A nanobody against a macadamia MATH domain protein

We start with a nanobody modelled against the MATH domain and coiled-coil domain-containing protein At3g58410-like from Macadamia integrifolia. The target sequence may cover just one domain.

The target: MTAGAISCNHIWKIEKFSELVKEFHSSEVFTAGDHKWRVNIWPKGNREEKGKSLSLFLELNDLTTLLPGRGVYVEAQLRVVDQVNGKHVERKFTVWFNDSIKTWGWGNFLSLNSLINQSKGYLVKDVCIIEAHLQLIGAIEKLGQKLE

The starting nanobody: QVQLVESGGGVVQTGDSLMLSCTVSGHTSNLEEMGWFRQTPRKQREFVAAIIIKDGVRIYGNSVKGRFTVSRDNAKNMVYLRMNSLKPEDTAVYFCAVQNIFSIGEDEYDLTRYWGQGTQVTVSS

The predicted pose of the binder on its target:
């Protein structure tokens, strides 16, 4: 049981990974705190990483625009699971998500050479497993409202 | 590329106040936030407080809200932590931390966090 803590572990199991034809794909939307999130993956890389790396980004997917001065301060870890040896590829960040910065991650999350190397366990029976662990940290002292 | 120098740590008594300061120099044009983390030997680092430079928003960890105040001197790239009503559980090494933000594409960002060497704060009973 989580006493007062706001955290979420989201697991995204991507089956038939080699059959993904779109440039990028999104996970189902999940909830952490009072906010909606999803993970975006570029299986063959975005932008300058095309053909080089798997790209992986976390997105604040709230449907309403955040007010100025509002945001979510998040400690997050994105992971590509090593299904064989447990040597996951993990990247951790702490970011103020807001109306200007709603997406954060790495274009060069995992090289394609490592991804397709069957001995490394990132693809097993054409399944790739992505995990996102989010922990909402901190409380906002300054709100955009005036006192009267 | 970014250098951080903390000062102001020391030994104080329960209930005392203390102010930490941090001077940030080097490549500072892309800083998104300035702030403070702390760590005891047996725990992972804990977020203490930060200022978001663009908006001036101040953010506090739950254990320090109401007791600690983070502030900034824009002209000198300095960040401060005023610590009031100190408790023994506030004993830790306090690290100044800043975070750059780098665009790696449209609406996509990467970031680098820089850390100071830390300054010890010890709160006696």

Numbering runs sequentially along each chain, with no antibody scheme. The nanobody's CDR2 rests on target W96 and, with the neighboring framework, reaches target Y73 and the loop from I137 to E141. From CDR1, E33 hydrogen-bonds to target Y73, while CDR3 lies against strands carrying target F57, V95 and W104.

Every structure and every change in binding here is a computer prediction, not a measurement. Each candidate makes substitutions in the nanobody and is compared with the current lead, which it replaces only by improving on it.

We begin with V57->L in CDR2, where valine sits against target G69 and W96. Predicted affinity is lower. The model cannot place this candidate reliably, so we have no new contacts to read, but the longer leucine may not fit the space.

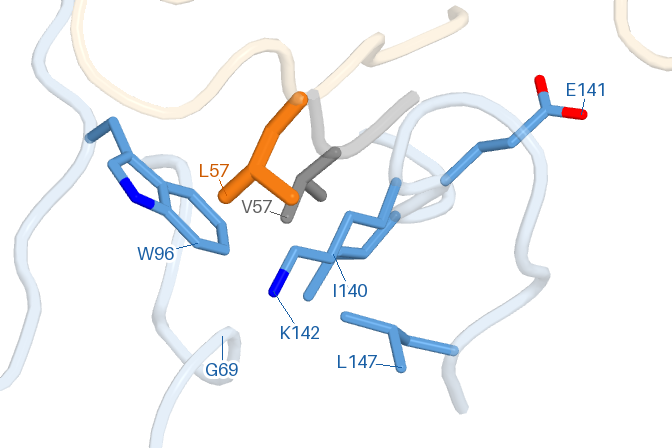
V57->L near target G69, W96 and I140, with the old side chain in gray, the new one in orange and target residues in blue. Here and below, any dashes link polar atoms that lie close in one sampled model; a bond that most other predictions lack is treated as absent in the text.

Next come I101->L and L111->I in CDR3. The nanobody's I101 touches the target's own I101 and W104, and L111 touches target V95 and W104. The modelled interaction is about as strong as before, so we keep the starting design. L101 loses target W104, I111 keeps both partners, and nanobody Q99 drops its hydrogen bond to the backbone of target T94. Exchanging similar hydrophobic side chains seems tolerable here.

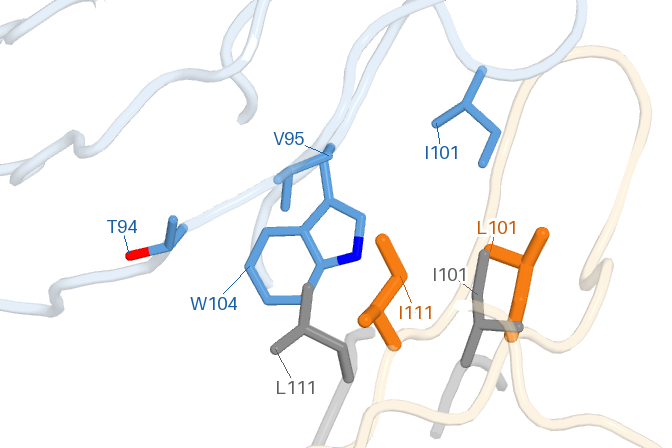
L111->I and I101->L beside target V95, I101 and W104.

Now take I101->D with I104->L, whose original isoleucine lies against target F57. The modelled interaction gets weaker, and the pose is uncertain. Putting a charge against the nonpolar target I101 and W104 is a plausible cost, though the leucine could contribute.

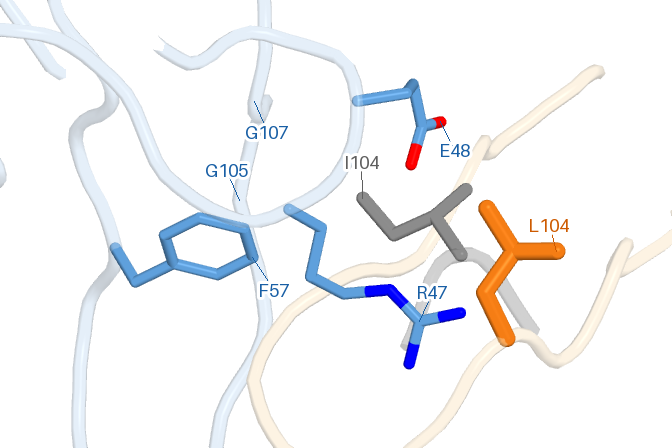
I104->L near target R47, E48 and F57.

Another candidate combines D55->R and R113->I. In CDR2, D55 only grazes target G69 and W96; in CDR3, R113 hydrogen-bonds to the backbone of target T94. Predicted affinity is much lower, with no dependable pose. An isoleucine side chain cannot make that bond, but we cannot separate this from the charge reversal at 55.

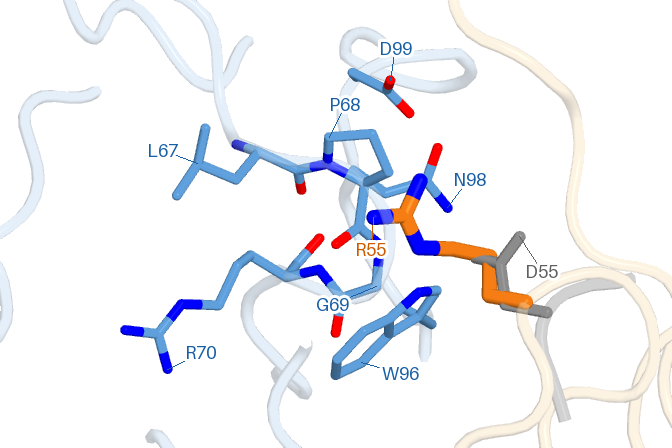
D55->R, laid onto the earlier design's pose, near target G69, W96 and N98.

Consider E32->Y, N100->L and D110->E. In CDR1, E32 brushes target I101. In CDR3, N100 has no lasting contact and D110 just skims target W104 through W106. The modelled interaction gets much stronger, and all three substitutions enter the current lead. Y32 hydrogen-bonds to the backbone of target W96, and nanobody D55 gains hydrogen bonds to target W96 and N98, although the contact between the two I101 residues goes. Neither L100 nor E110 holds a steady contact. That makes the tyrosine's reach an attractive explanation, but it is not tested alone.

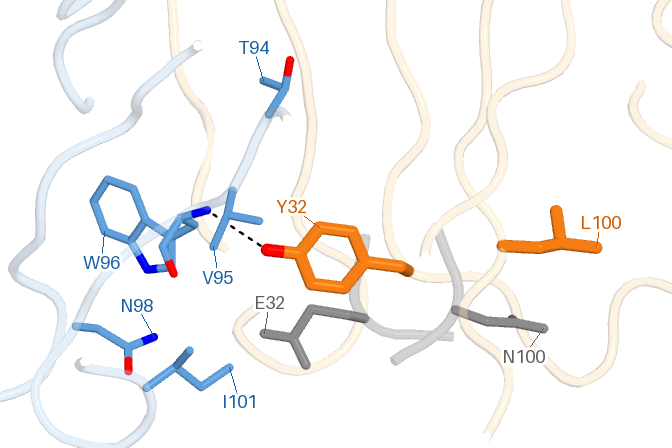
E32->Y and N100->L with target V95, W96, N98 and I101.

On that background we try D55->S and L111->W, changing the aspartate bonded to target W96 and N98 and a leucine resting on target W104. Predicted affinity falls sharply. The pose shifts, S55 hardly reaches target W96, and W111 lies against target I101 and W104. Nanobody Y32 picks up target I101, and the backbone of I104 bonds to target R47. The bulky tryptophan may force a poorer overall fit, and the lost bonds at 55 may also matter.

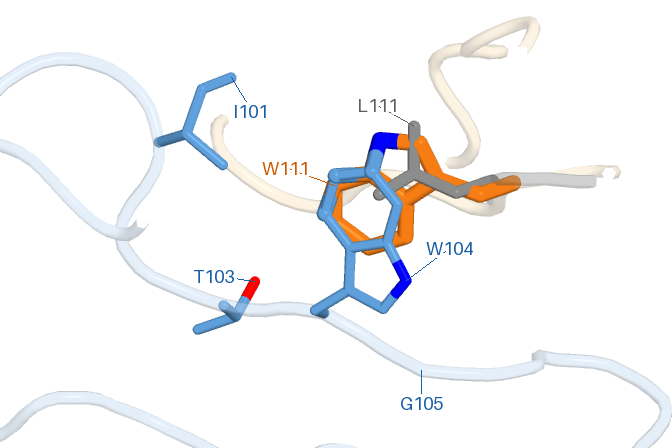
L111->W near target I101, W104 and G105, with the old binder laid onto the new pose.

Then we have E33->F and D55->E. E33 both rests on and hydrogen-bonds to target Y73, while D55 bonds to target W96 and N98. The result is a far weaker modelled interaction and no trustworthy pose. Phenylalanine cannot accept tyrosine's hydrogen bond as glutamate does, and the longer acid at 55 may miss its partners.

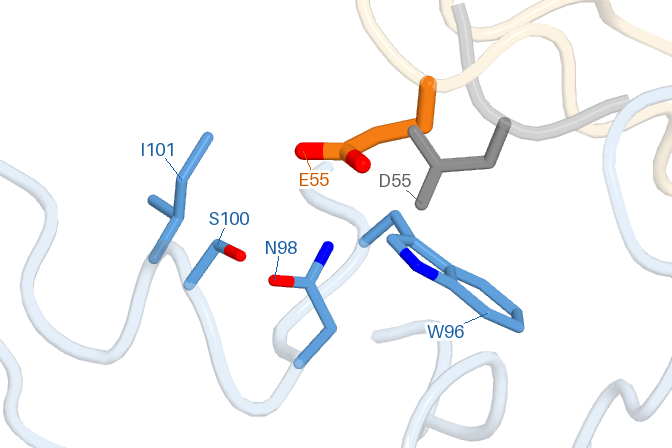
D55->E near target W96, N98 and S100.

G56->R and L100->I change two residues with no persistent target contact. Predicted affinity comes out lower. R56 merely brushes target E148, I100 stays out of contact, and nanobody D55 loses its bond to target W96. Perhaps CDR2 needs glycine's backbone freedom to keep its shape.

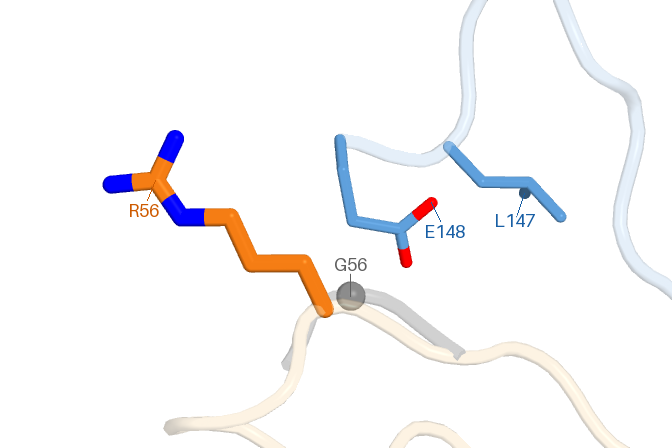
G56->R near target L147 and E148.

F102->Y adds a hydroxyl to a CDR3 residue that has no steady partner on the target. Predicted affinity is essentially unchanged, and the current lead stays. Y102 finds no partner either, which probably explains the indifference, although nanobody R113 gains a hydrogen bond to target T94.

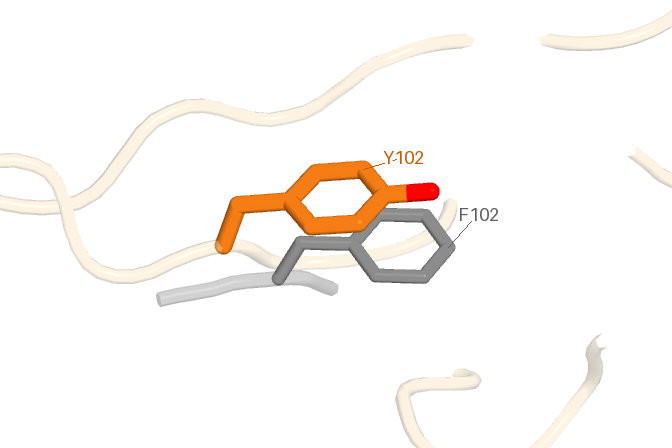
F102->Y, with no target residue close enough to be drawn.

We turn to V57->Q and G105->Y. Here V57 sits against target W96 and I140, and nanobody G105 grazes target E48. The modelled interaction weakens. Q57 keeps the valine's partners, Y105 reaches target R47 and E48, and nanobody N62 bonds to the backbone of target G4. However, D55 loses its bonds to target W96 and N98. As with leucine, a longer side chain at 57 may disturb CDR2, though the tyrosine could share the cost.

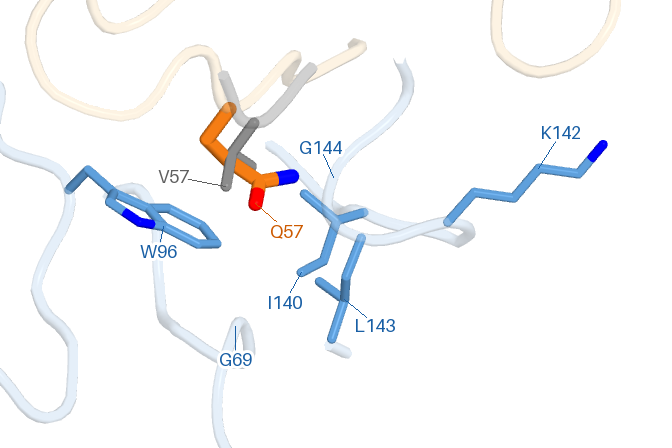
V57->Q near target G69, W96 and I140.

Now for R58->L and E108->K. In CDR2, R58 pairs backbone to backbone with target E141; in CDR3, E108 lies near the like-charged target E48. Predicted affinity is far lower. Yet L58 keeps the backbone bond and touches target E141 and L143, K108 lies against target W42, F57 and T103, and nanobody E110 gains target W106. These contacts do not explain the loss.

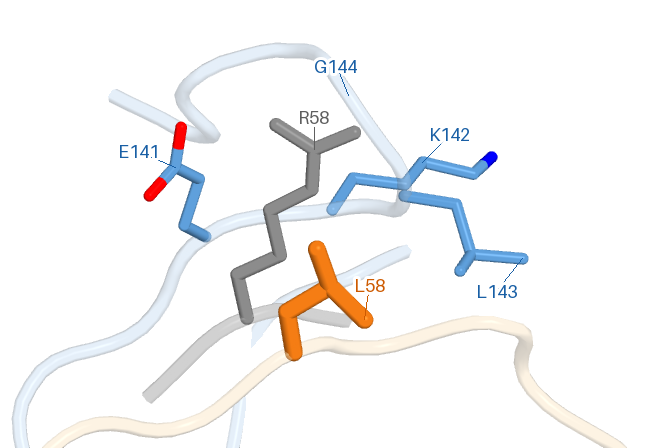
R58->L beside target E141, K142 and L143.

E108->H replaces that same glutamate, together with R113->P, where the arginine now only brushes target Y73 and T94. The modelled interaction gets much weaker. H108 settles against target W42, F57 and T103, while P113 has no stable contact. Backbone bonds appear from nanobody I104 to target R47 and from Y109 to target T103 and G105, so the contacts again give little explanation. Proline may strain the base of CDR3.

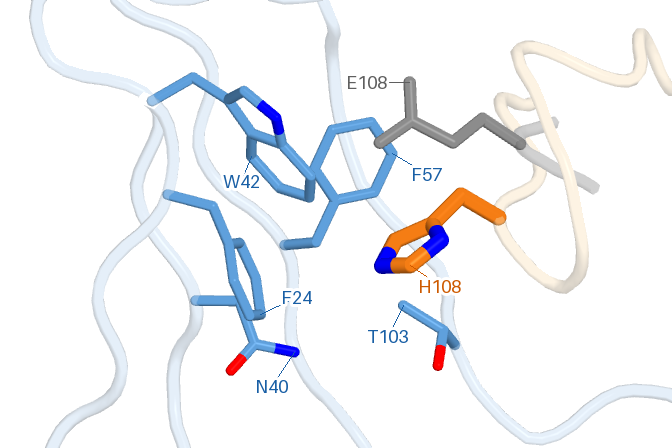
E108->H near target W42, F57 and T103, with the old binder laid onto the new pose.

The next candidate pairs D55->S with I104->V. D55 bonds to target W96 and N98, and I104 at this point has no steady contact. Predicted affinity is higher, and both substitutions join the current lead. S55 gives up those bonds and just grazes target L143. V104 touches target F57, and its backbone bonds to target N46. Nanobody Y32 now lies against target V95 and W96 and bonds to N98, while Q99 loses its bond to target T94. The aspartate thus seems dispensable when the tyrosine takes over, which points suspicion at tryptophan in the earlier serine candidate.

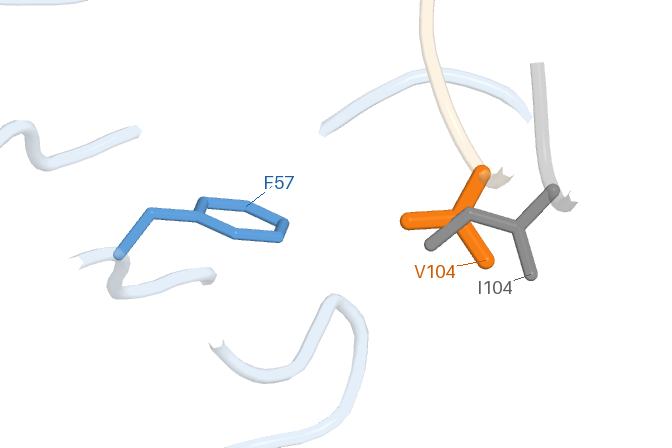
I104->V beside target F57, with the old binder laid onto the new pose.

From here we try I52->M and E108->R. In CDR2, I52 rests on target W96, and E108 now rests on target W42 and F57. Predicted affinity drops a long way, and the pose moves. M52 touches target Y73 and W96, R108 forms salt bridges with target E48 and E49, and nanobody D107 forms one with target R47. Q99 and R113 bond to target T94, but Y32 loses target V95, W96 and N98. The new charge pairs may come at the price of a better seating.

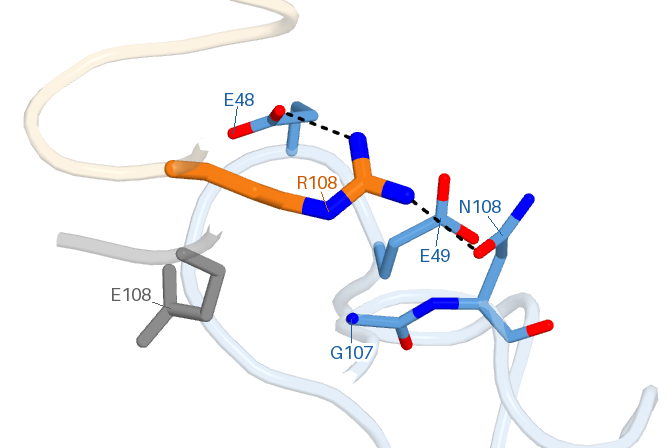
E108->R near target E48 and E49, with the old binder laid onto the new pose.

Take I101->L with F102->R. The isoleucine touches target I101 and W104, and the phenylalanine has no lasting contact. The modelled interaction strengthens, so the current lead takes both. L101 keeps only target I101, and R102 finds no steady partner, leaving the gain unexplained by contacts. An exposed position may suit arginine better than a greasy ring, but neither substitution is tested alone.

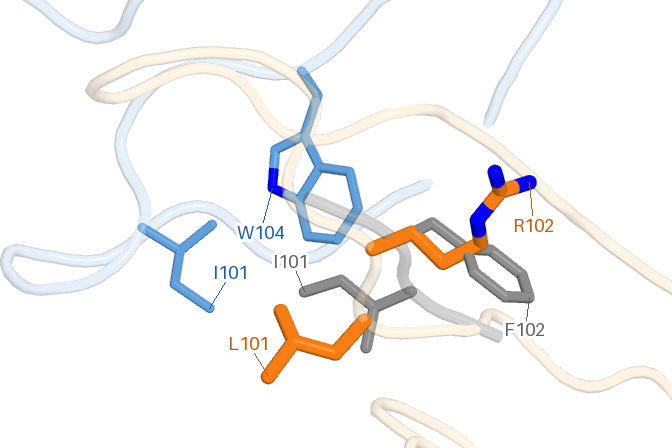
I101->L and F102->R with target I101 and W104.

E110->Y, L111->M and R113->M all fall in CDR3. E110 lies against target W106. L111 touches target F93, V95 and W104 through W106, with backbone bonds to G105 and W106, and R113 bonds to the backbone of target T94. We get a much weaker modelled interaction and an unresolved pose. Any of the three could be responsible, including the loss of arginine's hydrogen-bonding tip.

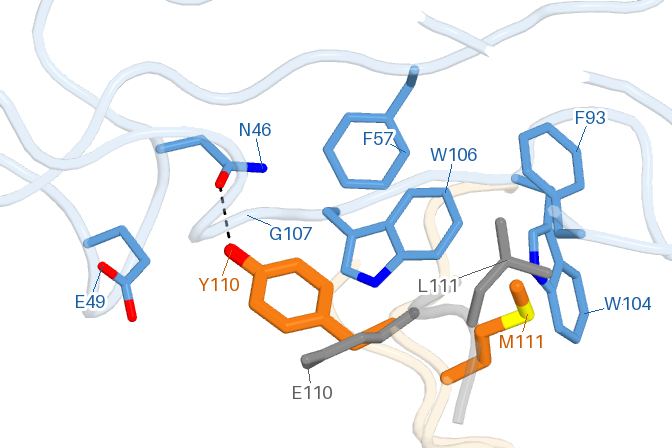
L111->M and E110->Y near target F93, W104 and W106.

S55->D comes with E106->P. The serine skims target L143, and the glutamate skims target R47. Predicted affinity is much lower. D55 recovers its bonds to target W96 and N98, Q99 regains target T94, and P106 has no steady contact. Meanwhile nanobody Y32 loses target V95, N98 and I101. Aspartate may compete with the tyrosine for target N98, or proline may distort CDR3.

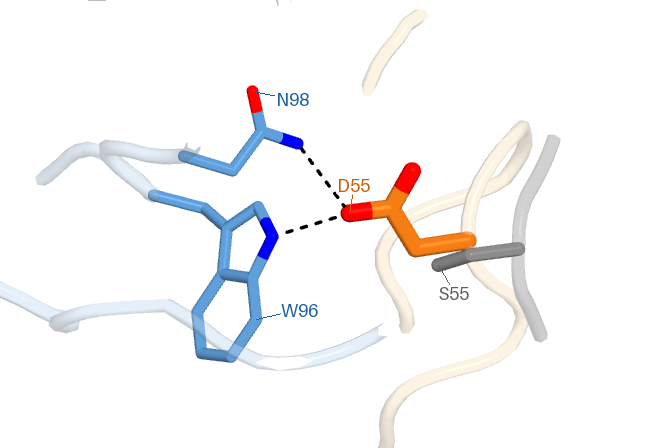
S55->D beside target W96 and N98.

L111->P changes the leucine that lies against target F93, V95 and W104 through W106 and makes backbone bonds to G105 and W106. The modelled interaction gets stronger, and this becomes the current lead. P111 gives up those bonds and target V95 but keeps the other packing. Nanobody R113 gains a hydrogen bond to target Y73, while Y32 loses target V95. This gain belongs to proline alone, whose compact ring may fit among the aromatics and steady the loop.

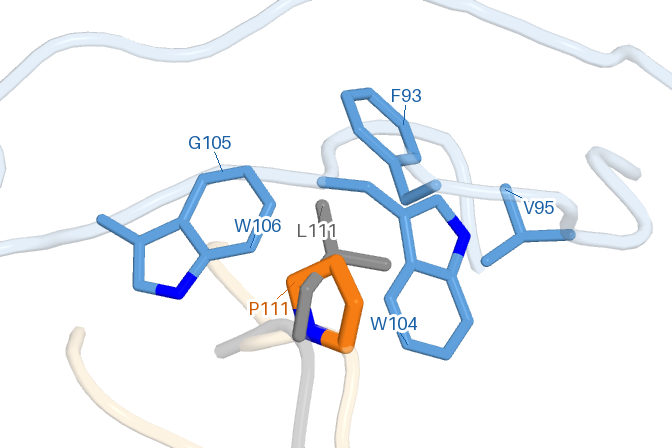
L111->P among target F93, W104, G105 and W106.

That candidate is the best overall, with a confidently modelled interface and much higher predicted affinity than the start. It carries E32->Y, D55->S, N100->L, I101->L, F102->R, I104->V, D110->E and L111->P.

Its sequence: QVQLVESGGGVVQTGDSLMLSCTVSGHTSNLYEMGWFRQTPRKQREFVAAIIIKSGVRIYGNSVKGRFTVSRDNAKNMVYLRMNSLKPEDTAVYFCAVQLLRSVGEDEYEPTRYWGQGTQVTVSS

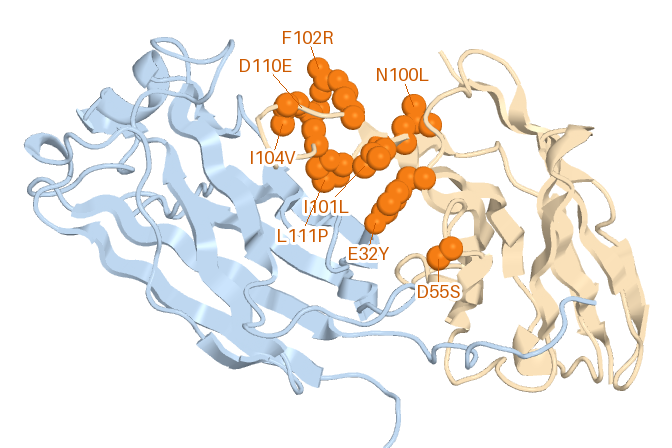
The whole final complex, with the target in pale blue, the nanobody in pale orange and side chains that differ from the start as orange spheres.

So what does this target want? The predictions favor covering its aromatic residues with modest hydrophobic side chains, supported by well-placed hydrogen bonds. Nanobody I52, V57 and I59 cover target W96, where Y32 adds both a ring and hydrogen bonding. E33 and R113 supply polar partners for target Y73, with F47 packing alongside, and the backbones of R58 and Y60 pair with target E141 and A139. In CDR3, L101, Y109 and P111 gather around target W104, V104 and E108 meet target F57, and Y109 pairs with the target strand's backbone.

The predictions argue against lengthening V57 and, less certainly, against charge at 101 or a large ring at 111. They also favor keeping E108 and R113: every candidate replacing either has much lower predicted affinity, though always with other substitutions present. Above all, they discourage adding contacts or salt bridges that displace the packing already in place.